# Fitting a minibinder to a fungal hydrophobin

A tryptophan sits on a helix beside a patch of strands and cysteine-bearing loops in a hydrophobin from Basidiobolus meristosporus CBS 931.73. That surface is the site for this 72-residue minibinder. Every structure and binding outcome here comes from computation, with nothing measured.

Target: MRSFIAALSALLLATPLVQGGAITACINSNGVNCSERNCSVENCCNFQPDIKNNMASVRVNNRAGCHIFELSDCKGRAWAVEYTGKFVNLPAWLKNNNASLQCHGA

Starting binder: QEEKRLEASYVRVNGRLVLHVMVKDPEEPFYINYFGKEDEDPEDVARYAPEELREEFLRLAEEFERLLRELQ

Co-folded model of the target and the binder:
């Protein structure tokens, strides 16, 4: 009986690892009005229009941390934001002035 | 008495080796990427760094460009 192989395959198809976000990005300070954003490790990910230049706080879900950039394509000045399990407010120079994300590998 | 400094490393971004520079500012540290692509002017990128560190940034960029040529 090889039914157990199908159960393992279903687990892989349903795993949240495919749906996991690198950050929870929030339009308002203090973790308000949030949505998850995906970014594969070592990729540069541009923000979609709803959060581009409109993010005020963030929670990093990636354990190795991320950089958040002023400009698209991981250009401009960037802020290193660590995995803390908490929402943190962006520094003043980056609040509502942010366009891309890079997250790191362990 | 702390002064601003650059600390450079090489990282991968989208599969490409990139010069990753930390501007160690005691008040507001931040990072700059230089990709070394033909359409990227290193003098434009150096303007993100503090004025007193721009010559150092340009030397780092030149060294990185040399490395990229050797890897081809």
């Amino acid at each position: 009986m090889r039914s157990f192989i199908a159960a393992l395959s279903a687990l892989l198809l349903a795993t949240p690892l495919v749906q996991g976000g690198a950050i929870t990005a929030c339009i308002n300070s203090n973790g308000v009005n949030c949505s998850e954003r995906n970014c594969s490790v070592e990729n540069c990910c541009n923000f979609q229009p709803d959060i581009k230049n409109n993010m005020a706080s963030v929670r990093v879900n990636n354990r190795a941390g991320c950089h958040i950039f002023e400009l698209s394509d991981c250009k401009g000045r960037a802020w290193a934001v660590e995995y803390t399990g908490k929402f943190v407010n962006l520094p003043a120079w980056l609040k509502n002035n942010n366009a891309s994300l890079q997250c790191h590998g362990a | 008495q702390e002064e601003k400094r650059l600390e450079a490393s090489y990282v991968r971004v989208n599969g490409r080796l990139v010069l990753h520079v930390m501007v160690k500012d005691p008040e507001e540290p931040f990072y700059i990427n230089y990709f070394g692509k033909e359409d990227e002017d290193p003098e434009d990128v150096a303007r993100y760094a503090p004025e007193e560190l721009r010559e150092e940034f340009l030397r780092l960029a030149e060294e990185f460009e040399r490395l990229l040529r050797e890897l081809q």

Each variant changes the binder and is compared with the reference, the best design so far.

## Asn14Gly and Phe30Met

What do glycine in a loop and methionine in strand 3 do? Prediction: binding is much weaker.

Asn14 hydrogen-bonds to the backbone of target Glu42 and Cys44, while Phe30 rests against target Arg77 and Trp93. The variant has no reliable placement, and either change could be responsible.

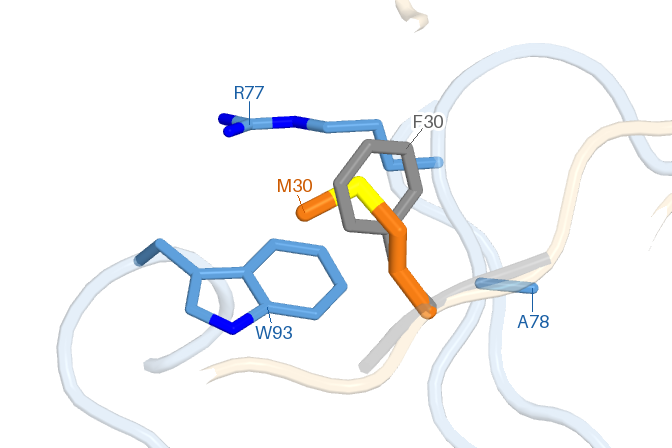
Phe30Met near target Arg77 and Trp93, with the old side chain gray, the new one orange and target residues blue. In every panel, a dashed line is a polar contact in that particular model; the text follows the consensus of the predictions, so the two can differ.

## Tyr31Phe

Does this strand 3 ring need its hydroxyl? Prediction: binding is essentially unchanged.

Both rings lie against target His67 and Ala80, and the backbone hydrogen bond to target Ala78 persists. The hydroxyl appears dispensable.

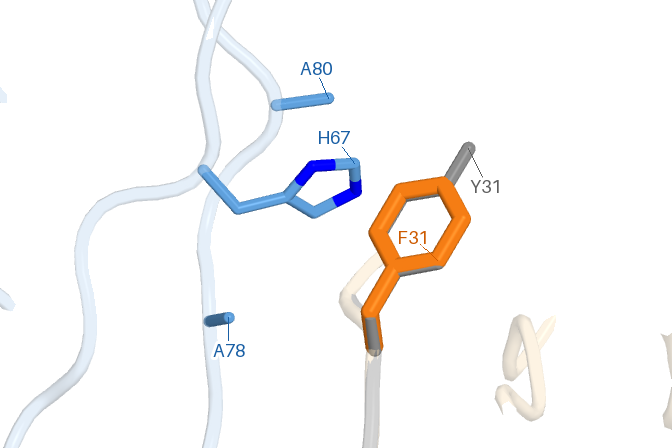
Tyr31Phe beside target His67, Ala78 and Ala80.

## Phe30Asp

Can aspartate stand in for phenylalanine? Prediction: the change greatly impairs binding.

No dependable complex emerges. Aspartate could in principle pair with target Arg77, but it probably cannot replace the broad face that Phe30 presents to that arginine and Trp93.

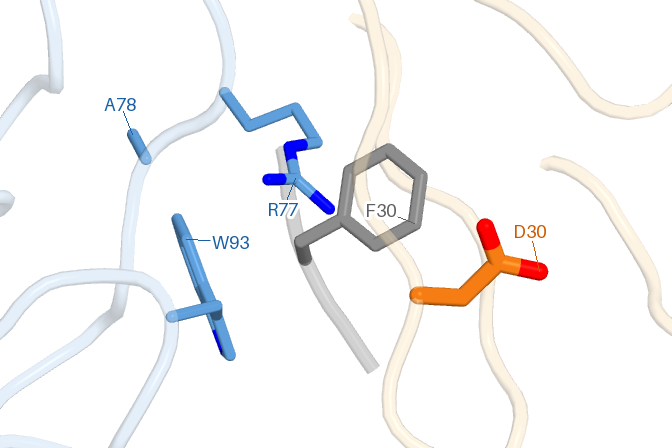
Phe30Asp, laid onto the earlier design's pose, near target Arg77 and Trp93.

## Asn14Gln

What about a longer amide in this loop? Prediction: binding stays about level.

Gln14 loses the side-chain hydrogen bond to target Cys44, so that bond seems optional. It keeps the backbone bond to target Glu42 and the packing against Asn43 and Cys44.

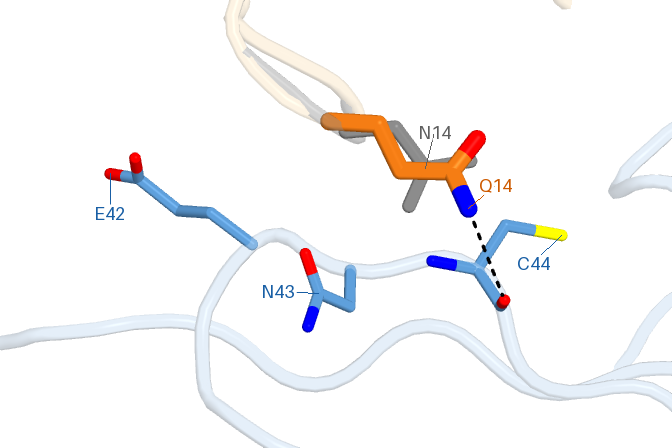
Asn14Gln alongside target Glu42, Asn43 and Cys44.

## Glu28Ser and Phe35His

How do these two loop changes fare? Prediction: they sharply diminish binding.

Position 28 only grazes target Trp93 with either side chain. Phe35 sits against target Cys74, whereas His35 merely brushes Asp73, Cys74 and Lys75. That lost packing is a plausible cause, though the pair cannot establish it.

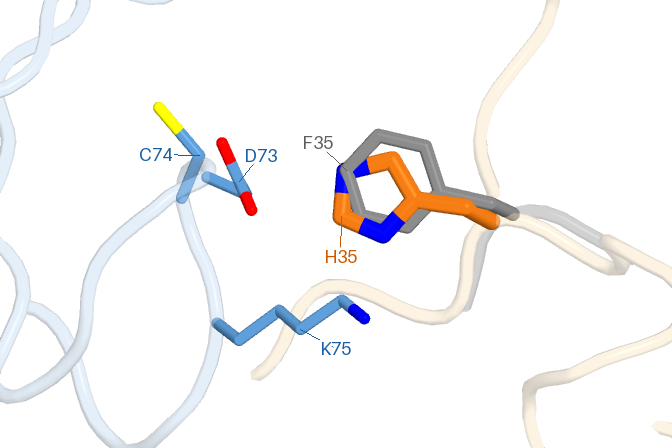
Phe35His near target Asp73, Cys74 and Lys75.

## Val11Leu and Tyr31Phe

What if leucine in strand 1 accompanies Phe31? Prediction: the variant binds more tightly and becomes the reference.

Leu11, like valine, hardly reaches target Gln102, and Phe31 keeps the tyrosine's contacts. Since Tyr31Phe alone is neutral, the gain presumably involves Leu11, but the contacts do not explain it.

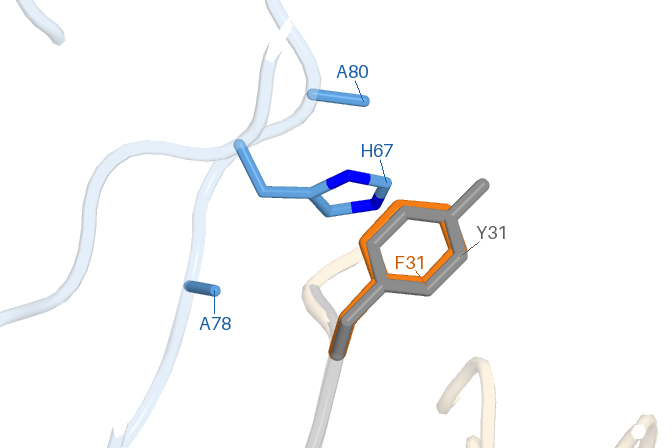
Tyr31Phe against target His67, Ala78 and Ala80.

## Glu40Tyr and Tyr48Gln

What follows from adding a loop tyrosine and removing one from the helix? Prediction: binding is far weaker.

Glu40 lightly touches target Lys75, and Tyr48 covers target Gly76 and Arg77. The variant's position is uncertain, and the lost charge or the lost ring could be to blame.

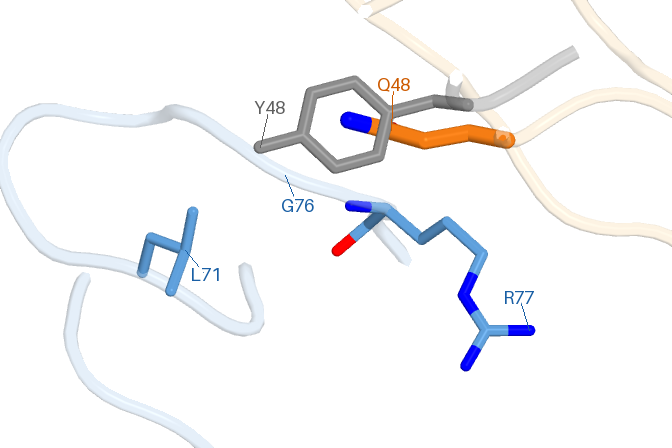
Tyr48Gln near target Leu71, Gly76 and Arg77.

## Phe35His

What does this histidine do alone? Prediction: it weakens binding substantially.

In this reference, Phe35 packs against target Cys74 and Lys75. His35 trades that for a hydrogen bond to the Cys74 backbone. The smaller, more polar ring seems a poor cover for this loop.

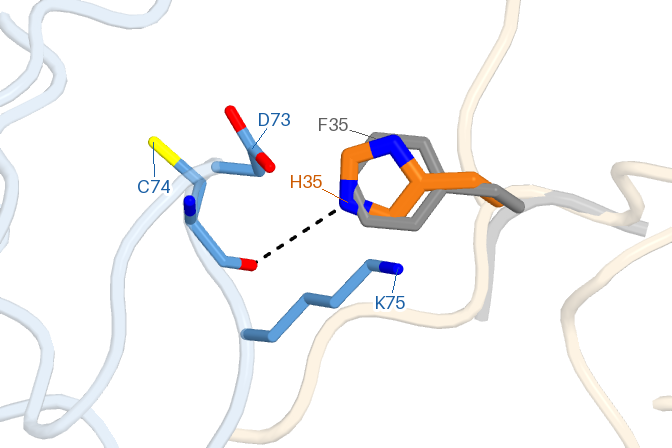
Phe35His beside target Asp73, Cys74 and Lys75.

## Glu28Gln and Ile32Ser

How does the binder take a neutral amide and a smaller strand 3 residue? Prediction: it binds much more weakly.

Glu28 now touches and hydrogen-bonds to target Trp93, while Ile32 skims target Gly76. No convincing arrangement remains. Serine might unsettle the binder's strand, but the two effects cannot be separated.

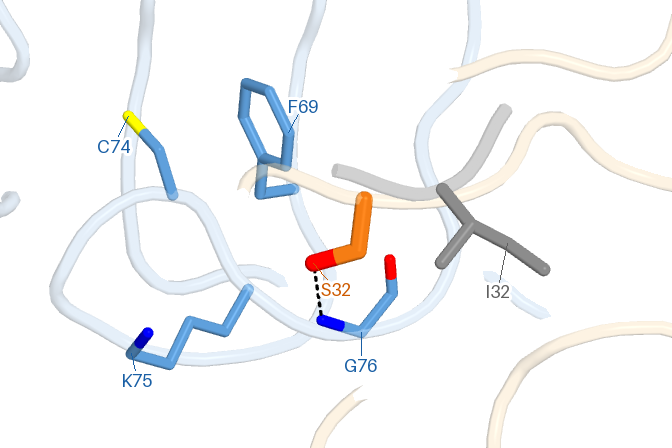
Ile32Ser near target Phe69, Cys74, Lys75 and Gly76.

## Phe31Glu and Phe35Tyr

What happens with an acid at 31 and a hydroxyl at 35? Prediction: binding is severely impaired.

The variant lacks a trustworthy fit. Glutamate would put a charge where a ring meets target His67 and Ala80, which may be costly, though the ring on target Cys74 changes too.

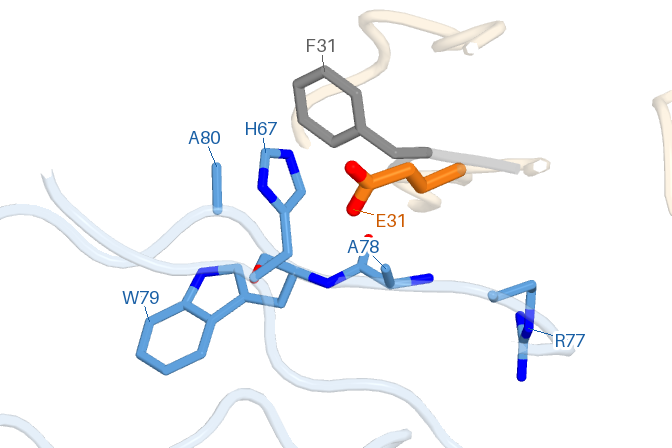
Phe31Glu, laid onto the earlier design's pose, near target His67, Ala78 and Ala80.

## Leu11Trp and Phe35Tyr

And if Tyr35 comes with tryptophan in strand 1? Prediction: binding barely moves.

Trp11 reaches target His67, Gln102 and His104, while Tyr35 swaps packing for hydrogen bonds to the backbone of target Asp73 and Cys74. Gains and losses may cancel. Tyrosine's acceptability here casts suspicion on Glu31 in the previous variant.

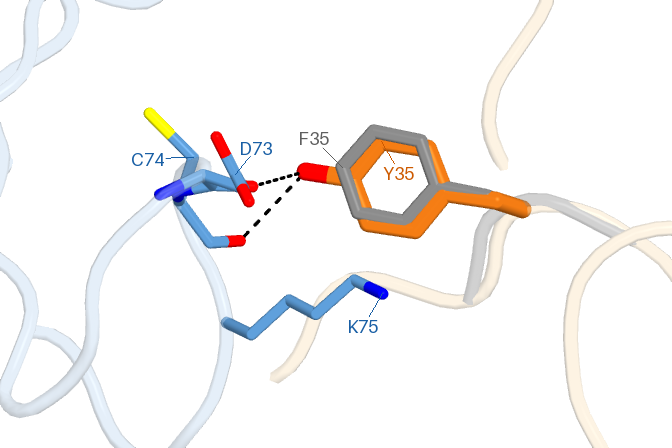
Phe35Tyr next to target Asp73, Cys74 and Lys75.

## Phe30Glu and Asn33Trp

How do glutamate and tryptophan suit strand 3? Prediction: together they greatly diminish binding.

Phe30 normally meets target Arg77 and Trp93, and Asn33 meets target Phe69. The variant cannot be placed with confidence. The result echoes Phe30Asp, so it says little about Trp33 itself.

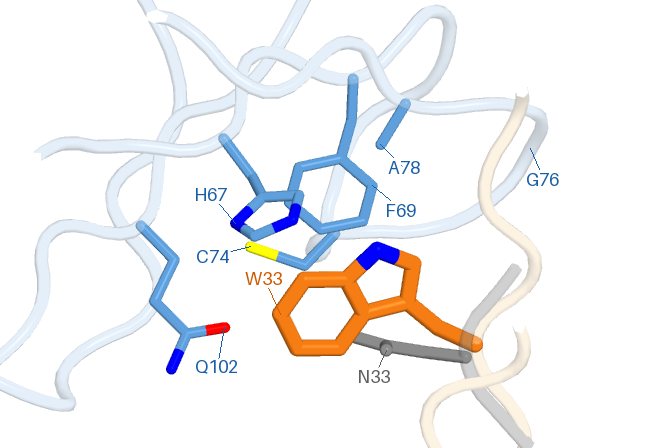
Asn33Trp, laid onto the earlier design's pose, near target His67, Phe69 and Gln102.

## His20Gln and Met22Lys

What do glutamine and lysine bring to strand 2? Prediction: they improve binding, and both are carried forward.

His20 packs against and hydrogen-bonds to target His67, which Gln20 only brushes. Neither residue at 22 has a lasting target contact, and binder Tyr48 loses its packing on target Arg77. These contacts leave the gain unexplained.

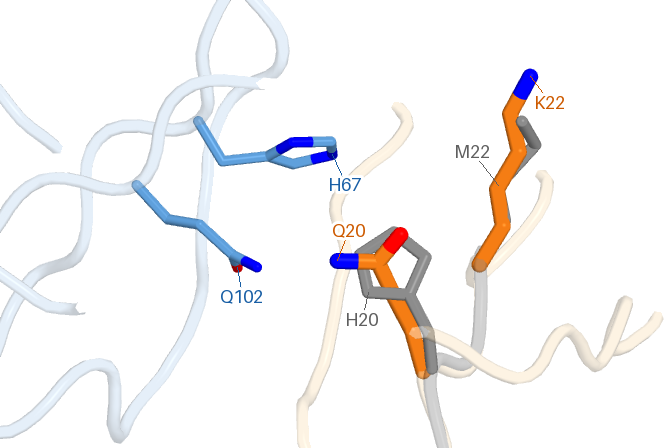
His20Gln and Met22Lys, with target His67 and Gln102.

## Phe35His

How does histidine fare in this new background? Prediction: binding is again much weaker.

Packing on target Cys74 and Lys75 fades to glancing contact. Binder Phe31 gains packing on target Ala78, apparently too little to compensate.

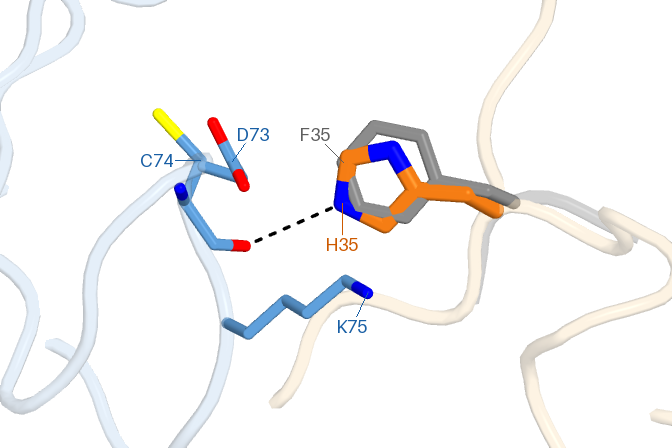
Phe35His by target Asp73, Cys74 and Lys75.

## Glu28Arg and Phe31Gln

What about a charge reversal plus an amide at 31? Prediction: the pair weakens binding considerably.

Arg28 loses glutamate's hydrogen bond to target Trp93. Gln31 keeps the backbone bond to target Ala78 and adds a hydrogen bond to His67, but leaves Ala80. Binder Tyr48 regains target Arg77. Either the lost bond or the lost ring could account for the drop.

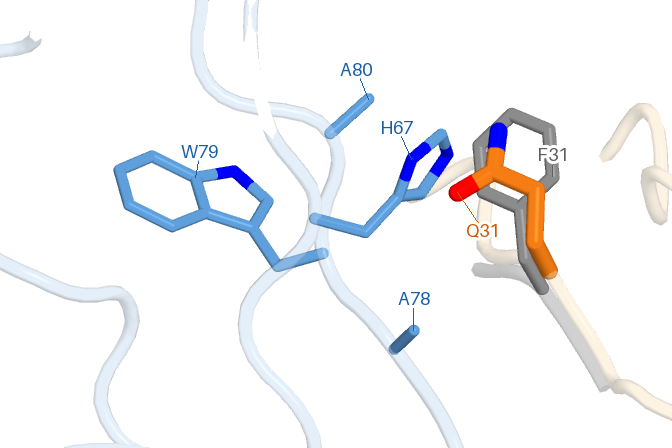
Phe31Gln near target His67, Ala78 and Ala80.

## Asn33Tyr

How does tyrosine do at 33? Prediction: it strengthens binding, making this variant the reference.

Asparagine packs only against target Phe69. Tyrosine adds packing on His67 and a hydrogen bond to Gln102, so a ring with a polar tip seems well matched to this mixed surface. Binder Gln20 also gains a hydrogen bond to target His67, while binder Asn14 slips off target Asn43.

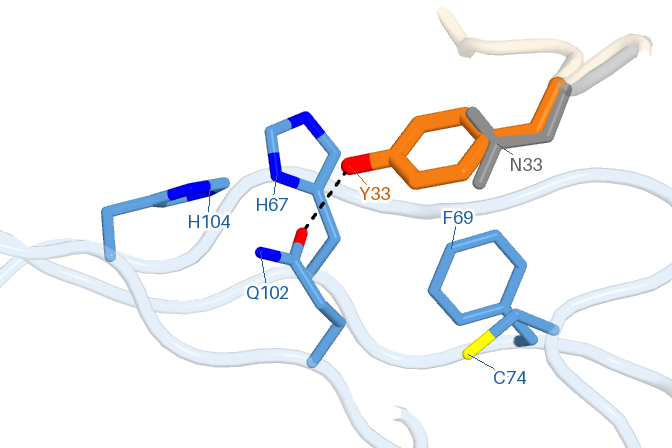
Asn33Tyr among target His67, Phe69 and Gln102.

## Tyr33Val and Glu40Asn

What comes of valine in the strand and asparagine in the loop? Prediction: the variant binds far more weakly.

No credible complex forms. Valine lacks the reach and hydroxyl of Tyr33, and asparagine cannot keep the salt bridge that Glu40 now makes with target Lys75. Both losses may count.

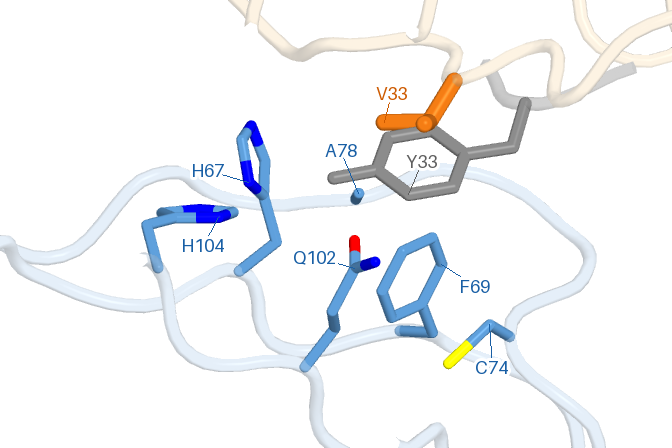
Tyr33Val near target His67, Phe69 and Gln102.

## Leu11Gln and Phe31Tyr

What if both strand positions become more polar? Prediction: binding is much the same, so the reference stands.

Position 11 still just grazes target Gln102 and His104, and Tyr31 keeps the phenylalanine's contacts. Nearby, binder Arg12 and Tyr33 gain contact with target Gln102 as binder Val13 loses it, and Tyr33 leaves target His67.

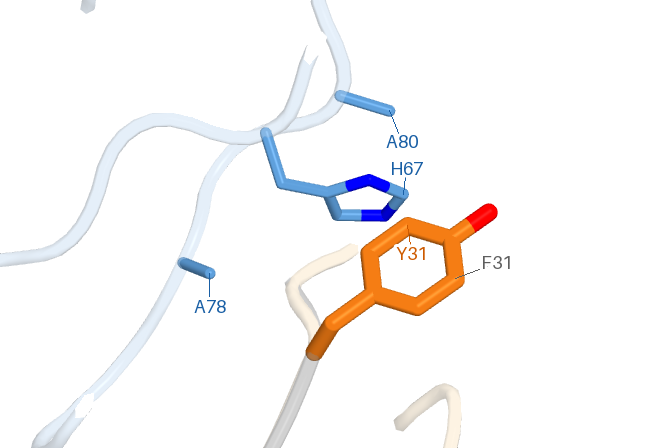
Phe31Tyr beside target His67, Ala78 and Ala80.

## The resulting design

The best design carries Val11Leu, His20Gln, Met22Lys, Tyr31Phe and Asn33Tyr. Its interface is modelled with confidence, and it is predicted to bind much more tightly than the start.

Final binder: QEEKRLEASYLRVNGRLVLQVKVKDPEEPFFIYYFGKEDEDPEDVARYAPEELREEFLRLAEEFERLLRELQ

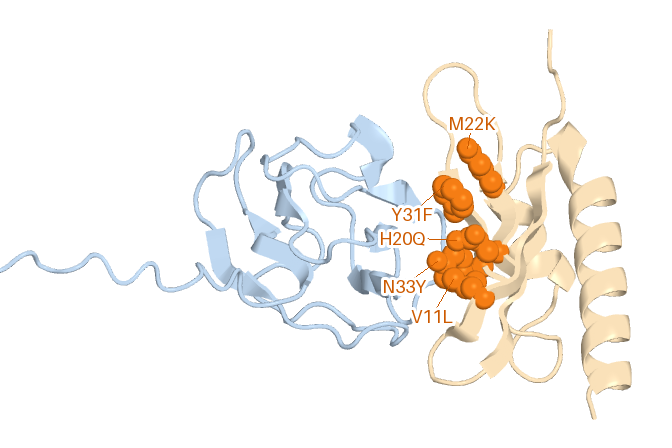
The final complex, with the target pale blue, the binder pale orange and side chains that differ from the start as orange spheres.

## What this target wants

The predictions favor an aromatic run along binder strand 3: Phe30 against target Arg77 and Trp93, phenylalanine or tyrosine at 31 over target His67 and Ala80 with a backbone bond to Ala78, and Tyr33 reaching target His67, Phe69 and Gln102. In the following loop, they favor Phe35 on target Cys74, with tyrosine tolerated in one pairing.

Around that core, binder Val13 and an amide at 14 meet target Cys44, Gln20 bonds to target His67, Glu40 pairs with target Lys75, and Tyr48 covers target Gly76. Their separate contributions are less certain, and position 11 looks permissive.

The clearest things to avoid are aspartate at 30 and histidine at 35, each predicted to impair binding greatly on its own. Paired changes also caution against giving up the rings at 31, 33 and 48 or the glutamates at 28 and 40.